User: The target is a DUF952 domain-containing protein from Parachlamydiaceae: MREESACPAYLYKIVSPESWGESLLRNQFVPSAPDTDFIHLATAAQLPQIVQKFWSNQDHIILKLLSNKLTGRLVYEANPGGTNKYYHLYEGSIPLEAVVDITVHAISP

The starting nanobody is: QVQLQESGGGSVQAGGSLTLSCAASGYTDSRIYRGWFRQAPGKENEGVAAIMVDGGFTTYADSVKGRFTISRDNAKDTVYLRMNSLKPEDTAIYYCASYKIEGGQIVPVRYWGQGTQVTVSS

Structure prediction before any mutation:
Amino acid sequence: MREESACPAYLYKIVSPESWGESLLRNQFVPSAPDTDFIHLATAAQLPQIVQKFWSNQDHIILKLLSNKLTGRLVYEANPGGTNKYYHLYEGSIPLEAVVDITVHAISP
Amino acid sequence: QVQLQESGGGSVQAGGSLTLSCAASGYTDSRIYRGWFRQAPGKENEGVAAIMVDGGFTTYADSVKGRFTISRDNAKDTVYLRMNSLKPEDTAIYYCASYKIEGGQIVPVRYWGQGTQVTVSS
Repeated sequence: MREESACPAYLYKIVSPESWGESLLRNQFVPSAPDTDFIHLATAAQLPQIVQKFWSNQDHIILKLLSNKLTGRLVYEANPGGTNKYYHLYEGSIPLEAVVDITVHAISP
Repeated sequence: QVQLQESGGGSVQAGGSLTLSCAASGYTDSRIYRGWFRQAPGKENEGVAAIMVDGGFTTYADSVKGRFTISRDNAKDTVYLRMNSLKPEDTAIYYCASYKIEGGQIVPVRYWGQGTQVTVSS
């Protein structure tokens, strides 16, 4: 087991409905603009604060991912300029097969 | 089991229009996104358009933006693809698809219809 032996079985990615739709059309996960060097992932416990900070009053979709289906290198570290640690996925991707559940948060009627 | 049935294909001149329909039966348990994909001879499947069941958000491939419109009728469990300003490169078999995750199981599943041919002559 890695030094991050508490690596959760599930990790989460919050996406816009447009980005998720594009991922489905391409049959390939479409990274967000901040995911240039690595893909930002969250644990279940981190979701409420991320939604409140970055997705307040915005439509979003929460993807539940099987962490063992991800490709690349998972590193548990702080975001640049931040203090809280998150999982970062380097040199890899999120295969659509890793998505095992989604939760849709639509605020538009 | 979810069943998808495409209709509305046919032959048209370049610049013409067609509307495809995709009716679903048994669908009430499994709707997240519904979409259209196409496969031209000798080419890989290409995603064309998708609509999210909840919220109605739409997404289009760059090659069809401004020409194609996806819509749905929730009461009929039917999705439509209105195709305007058709080009010979739009010639393909068009497939309707649904993407769902079912019943507490980890199953990212897509269902495909049988396809409907669209042929655009120059």

Where do they meet?

Advisor: Numbering each chain sequentially, the binder's Tyr33 in CDR1 hydrogen-bonds to the target's Pro17 backbone and nestles against its Trp20, Gly21, Leu24 and Ile61. CDR2 and framework Phe37 cover more of that helix, while CDR3 lies along the target's Glu97 to Asp101 stretch. All structures and binding changes here are computed predictions, not measurements. Each mutant is compared with the template, the best design so far.

User: Does Tyr33His + Gly55Met bind less well than the template?

Advisor: No, about as well in the prediction. Histidine trades tyrosine's bond to target Pro17 for one to Trp20 and covers less of the helix. Met55 reaches target Val104, possibly compensating.

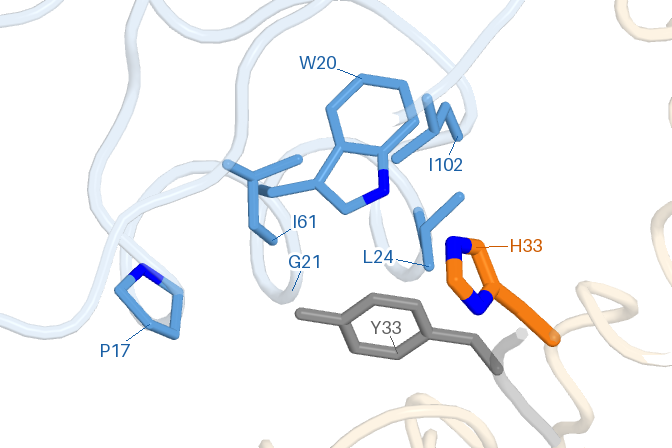
Tyr33His near target Pro17, Trp20 and Leu24, with the old side chain gray, the new one orange and target residues blue. The close-ups each come from a single predicted structure, whose polar contacts are dashed; a bond that most other predictions lack is treated as absent in the text.

User: Is Tyr33Phe + Ala50Arg + Arg110Asn an upgrade or a downgrade?

Advisor: A large predicted downgrade, with no reliable placement on the target. Phenylalanine lacks tyrosine's hydrogen-bonding hydroxyl, and arginine puts bulk and charge where Ala50 meets target Leu25. Either could hurt, but the three swaps can't be separated.

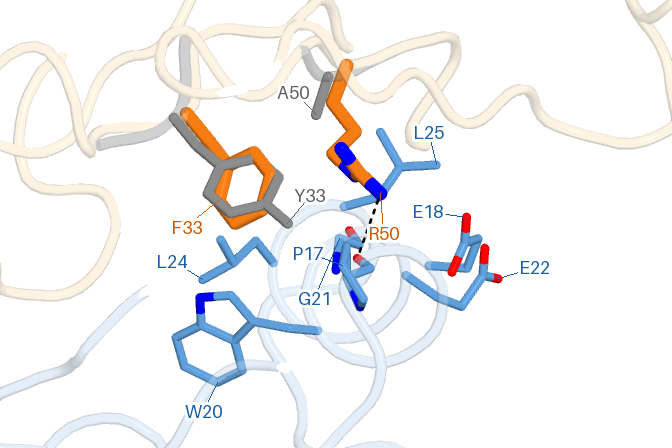
Tyr33Phe + Ala50Arg near target Pro17, Trp20 and Leu25.

User: Does Ile106Val + Pro108Ala strengthen, weaken or preserve binding?

Advisor: Preserves it, by this estimate. The shorter Val106 gives up target Leu66, while Ala108, with the amide hydrogen proline lacks, bonds backbone to backbone with target Val99. Loss and gain may cancel.

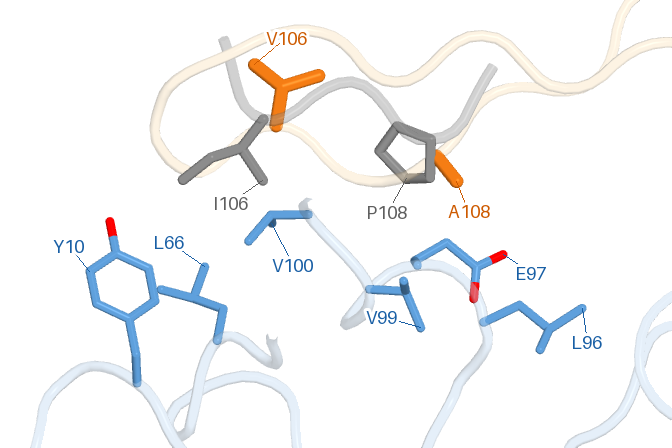
Ile106Val + Pro108Ala near target Leu66, Val99 and Val100.

User: Would Asp54Gln + Thr59Asn be preferred over the template?

Advisor: No; neither is predicted to bind better. Gln54 gains contact with target Ala106. Asn59 bonds to the target's Glu18 backbone but sheds threonine's contacts with its Glu22 and Leu25.

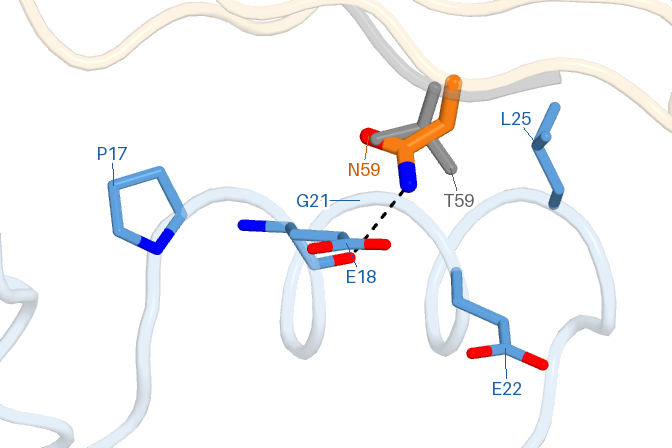
Thr59Asn near target Glu18, Gly21 and Leu25.

User: Does Phe57Arg + Tyr99Trp + Ile101Leu bind less well?

Advisor: Yes, far less well in the prediction. Phe57 loses the ring that rests on target Pro17 and Asp59, and two CDR3 contact residues change too. With no trustworthy bound structure, the cause stays open.

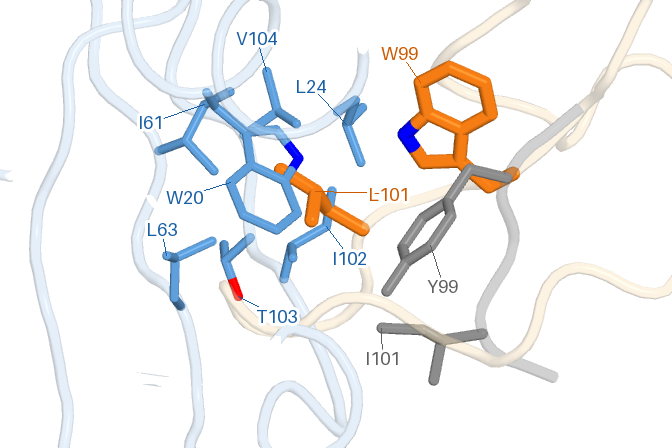
Tyr99Trp + Ile101Leu laid onto the earlier design's pose, near target Trp20, Leu24 and Ile102.

User: Is Asp54Glu + Tyr99Trp an upgrade or a downgrade?

Advisor: A predicted upgrade, and the new template. The longer Glu54 reaches target Val104, where aspartate has no lasting contact. Trp99 keeps tyrosine's partner, target Leu24, perhaps covering it better with a broader ring. Either swap could be responsible.

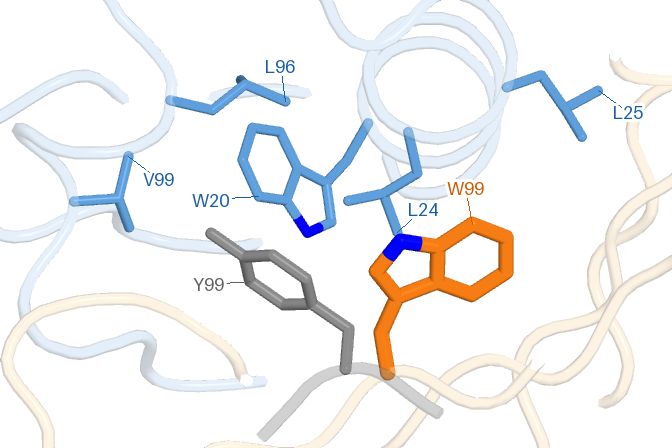
Tyr99Trp near target Trp20, Leu24 and Leu25.

User: What is your estimate for Met52Ile + Ile101Leu: stronger, weaker or preserved?

Advisor: Preserved, by this estimate. Position 52 shifts from target Val104 to Trp20 and Ile61, and position 101 from target Asp101 and Ile102 to Val100. The binder's Tyr33 loses its hydrogen bond, which new hydrophobic contacts may offset.

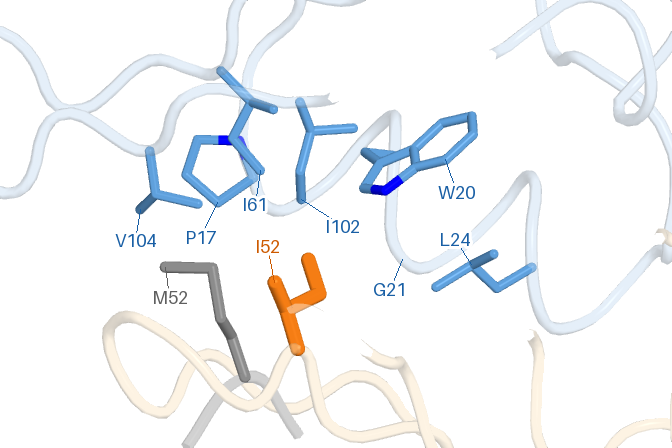
Met52Ile near target Trp20, Ile61 and Val104.

User: Would Ile106Ala + Val107Pro be preferred?

Advisor: Yes, it is predicted to bind better and becomes the template. Locally little changes: Ala106 only grazes target Val100, and Pro107 keeps valine's contact with target Glu97. However, the binder's Gln105 now hydrogen-bonds to target Tyr10 and touches Leu66, so the pair may shape CDR3 more favorably.

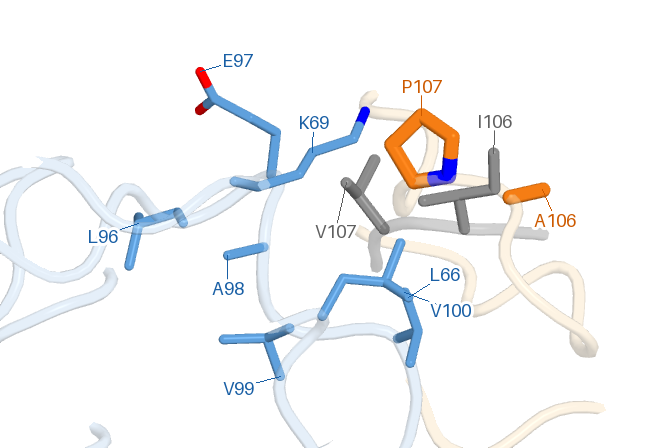
Ile106Ala + Val107Pro near target Leu66, Glu97 and Val100.

User: Does Thr59Val + Ile101Phe bind less well?

Advisor: Yes, less well, as modelled. Both keep their old partners, with Val59 adding target Glu22 and Phe101 adding target Trp20 and Ile102, so the contacts don't explain the drop. The missing hydroxyl or the ring's bulk might.

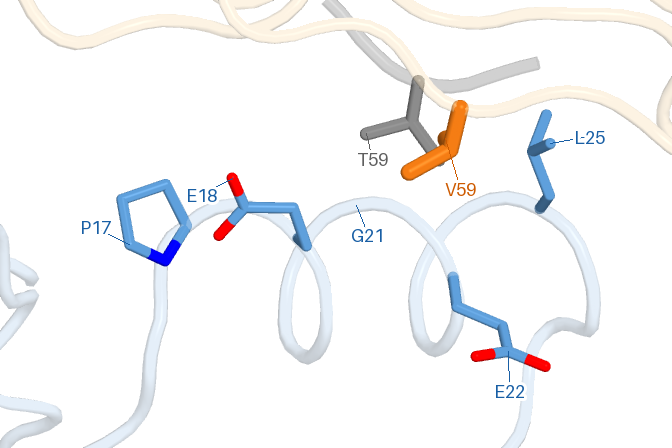
Thr59Val near target Gly21, Glu22 and Leu25.

User: Is Gly55Ile + Phe57Ser + Pro108Leu an upgrade or a downgrade?

Advisor: A predicted upgrade, and all three enter the template. Ile55 meets target Pro17 and Asp59, apparently taking over from Phe57, while Ser57 stays against Pro17 and hydrogen-bonds to target Glu18. Leu108 leaves target Glu97 to lean on Val99 and bond to its backbone. The binder's Thr59 also gains a bond to the Glu18 backbone. No single swap can claim the improvement.

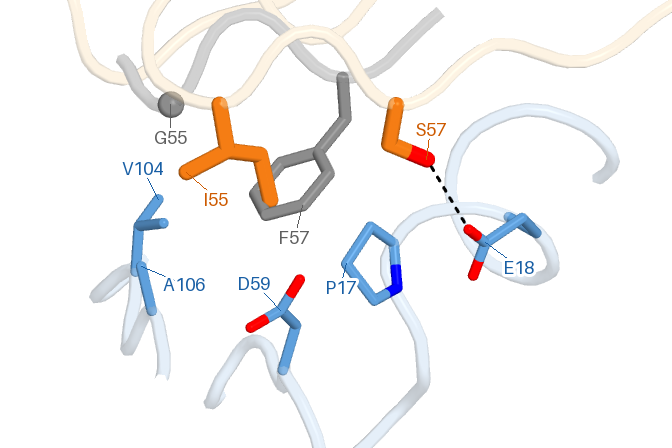
Gly55Ile + Phe57Ser near target Pro17, Glu18 and Asp59.

User: Does Lys100Ala + Gln105Asn strengthen, weaken or preserve binding?

Advisor: Preserves it, by this estimate. Binder position 100 has no lasting contact either way, and Asn105 exchanges contact with target Leu66 for a hydrogen bond to Tyr10.

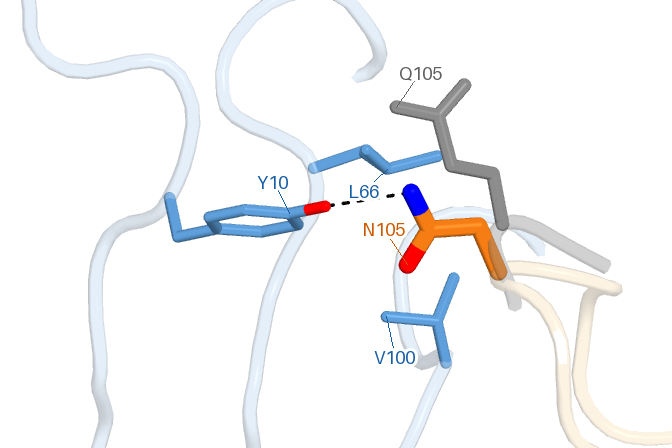
Gln105Asn near target Tyr10, Leu66 and Val100.

User: Would Met52Ile + Gly104Pro be preferred?

Advisor: No, the template is predicted to bind better. Ile52 moves from target Val104 to Pro17 and Trp20, and the binder's Arg31 and Tyr33 lose their bonds to the target backbone. Since an earlier mutant tolerates Met52Ile, Pro104 may contribute by constraining CDR3, though it makes no steady contact.

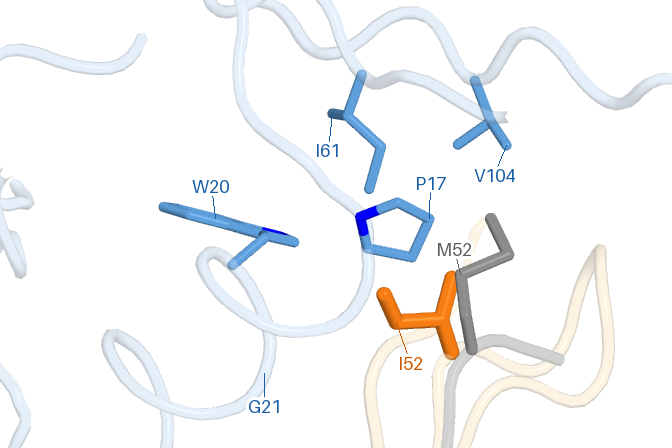
Met52Ile near target Pro17, Trp20 and Val104.

User: Does Ile101Leu + Gln105Asn bind less well?

Advisor: No, about as well, as modelled. Leucine, similar in size and greasiness, keeps isoleucine's contacts with target Asp101 and Ile102. Asn105 again trades target Leu66 for Tyr10.

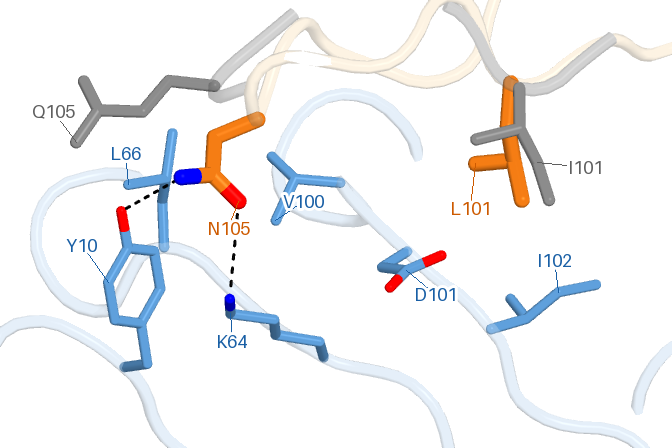
Ile101Leu + Gln105Asn near target Tyr10, Asp101 and Ile102.

User: Is Arg31Leu + Gly104Gln an upgrade or a downgrade?

Advisor: Neither; a predicted sideways move. Arg31's salt bridge to target Asp101 and its bond to the Ile102 backbone vanish, and neither new residue engages. Added hydrophobic contacts from the binder's Ile32 and Met52 may compensate.

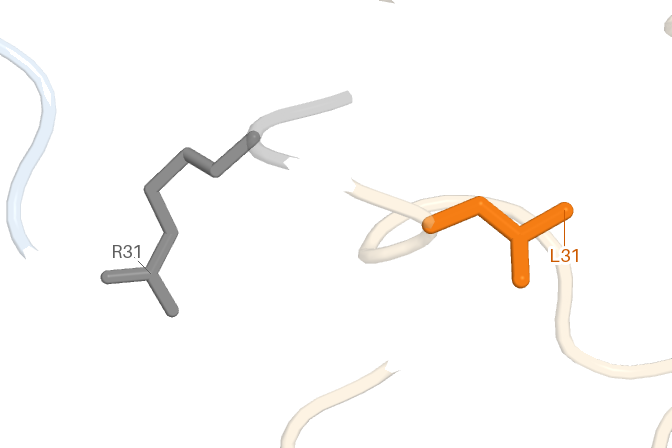
Arg31Leu, with the old binder laid onto the new pose and no target residue close enough to draw.

User: Does Tyr33Leu + Ile55Pro + Pro107Gly strengthen, weaken or preserve binding?

Advisor: Weakens it greatly, by this estimate. Leu33 retains only target Trp20 and Leu24, Pro55 slides from target Pro17 and Asp59 to Val104 and Ala106, and flexible Gly107 merely brushes target Glu97. Both CDR2 bonds to target Glu18 also disappear, so the damage may be spread across all three loops.

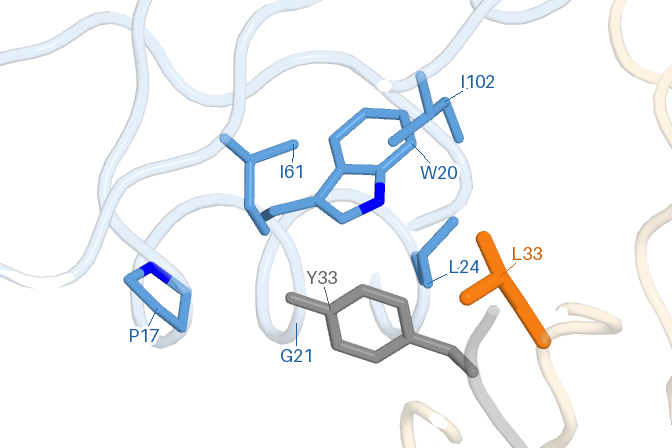
Tyr33Leu near target Pro17, Trp20 and Leu24.

User: Would Gly104Phe + Pro107His be preferred?

Advisor: No; neither it nor the template is predicted to bind better. Phe104 finds no stable partner, and His107 lets go of target Glu97, suggesting that proline's contact there is dispensable.

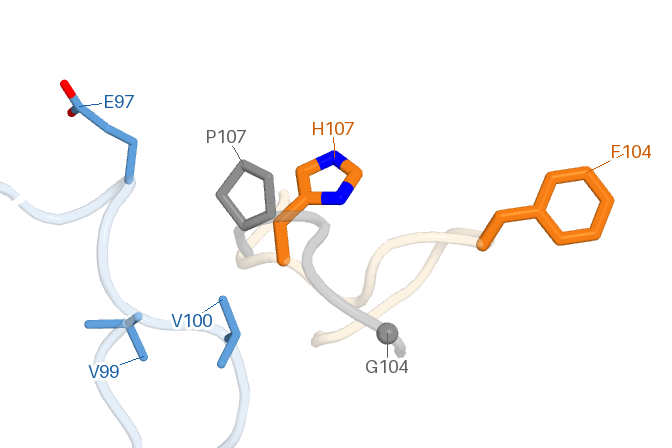
Gly104Phe + Pro107His near target Glu97, Val99 and Val100.

User: Does Ser57Arg + Ala106Val bind less well?

Advisor: No, about as well in the prediction. Arg57 replaces serine's hydrogen bond with salt bridges to target Glu18 and Asp59, perhaps gaining little because water competes for those charges. Position 106 still only skims the target.

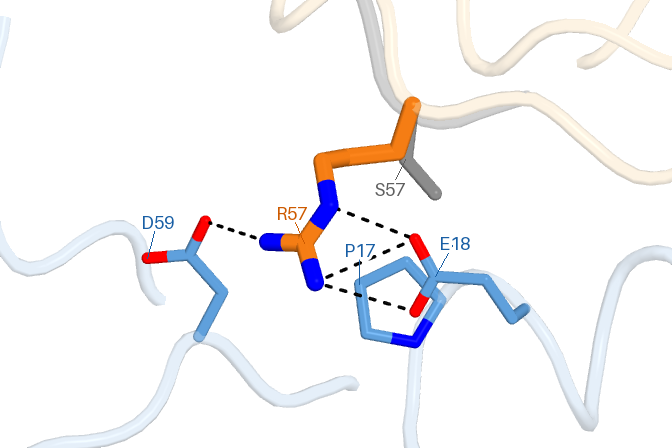
Ser57Arg near target Pro17, Glu18 and Asp59.

User: Is Ile55Phe + Arg110Tyr an upgrade or a downgrade?

Advisor: A predicted downgrade. Phe55 leaves target Pro17 and Asp59 for Val104 and Ala106. Tyr110 turns arginine's faint contact with target Asn27 into a hydrogen bond, but CDR3 loses target Leu66 and Glu97. Either shift could be the cost.

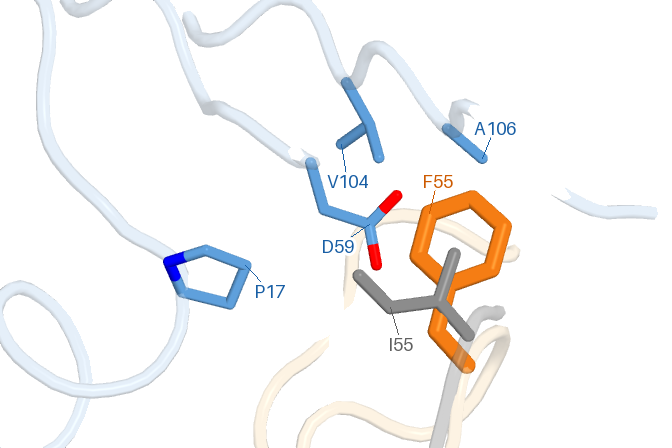
Ile55Phe near target Pro17, Asp59, Val104 and Ala106.

User: Which design is best overall?

Advisor: The one carrying Asp54Glu + Gly55Ile + Phe57Ser + Tyr99Trp + Ile106Ala + Val107Pro + Pro108Leu. It has a confidently modelled interface and is predicted to bind far better than the start: QVQLQESGGGSVQAGGSLTLSCAASGYTDSRIYRGWFRQAPGKENEGVAAIMVEIGSTTYADSVKGRFTISRDNAKDTVYLRMNSLKPEDTAIYYCASWKIEGGQAPLVRYWGQGTQVTVSS

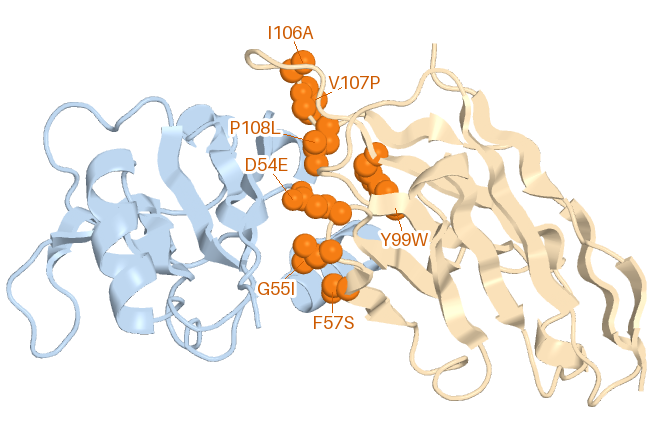
The final complex, with the target pale blue, the binder pale orange and side chains that differ from the start as orange spheres.

User: What does this target want from a binder?

Advisor: The predictions favor hydrophobic cover over the target's Pro17 to Leu25 helix, edged with hydrogen bonds. On the binder, that means tyrosine at 33, a large aromatic at 99, and Phe37 and a small Ala50 against target Leu25. In CDR2 they favor methionine at 52, isoleucine at 55, and polar residues at 57 and 59 that can bond to target Glu18. In CDR3 they favor isoleucine or leucine at 101, and a residue such as leucine at 108 whose backbone can pair with target Val99. Binder positions 31, 100, 105 and 106 appear more forgiving.

They caution against arginine at 50, phenylalanine at 55 or 101, proline at 55 or 104, and side chains unable to hydrogen-bond at 33 or 59, although each warning comes from combined swaps. Extra contacts or salt bridges alone do not ensure better predicted binding.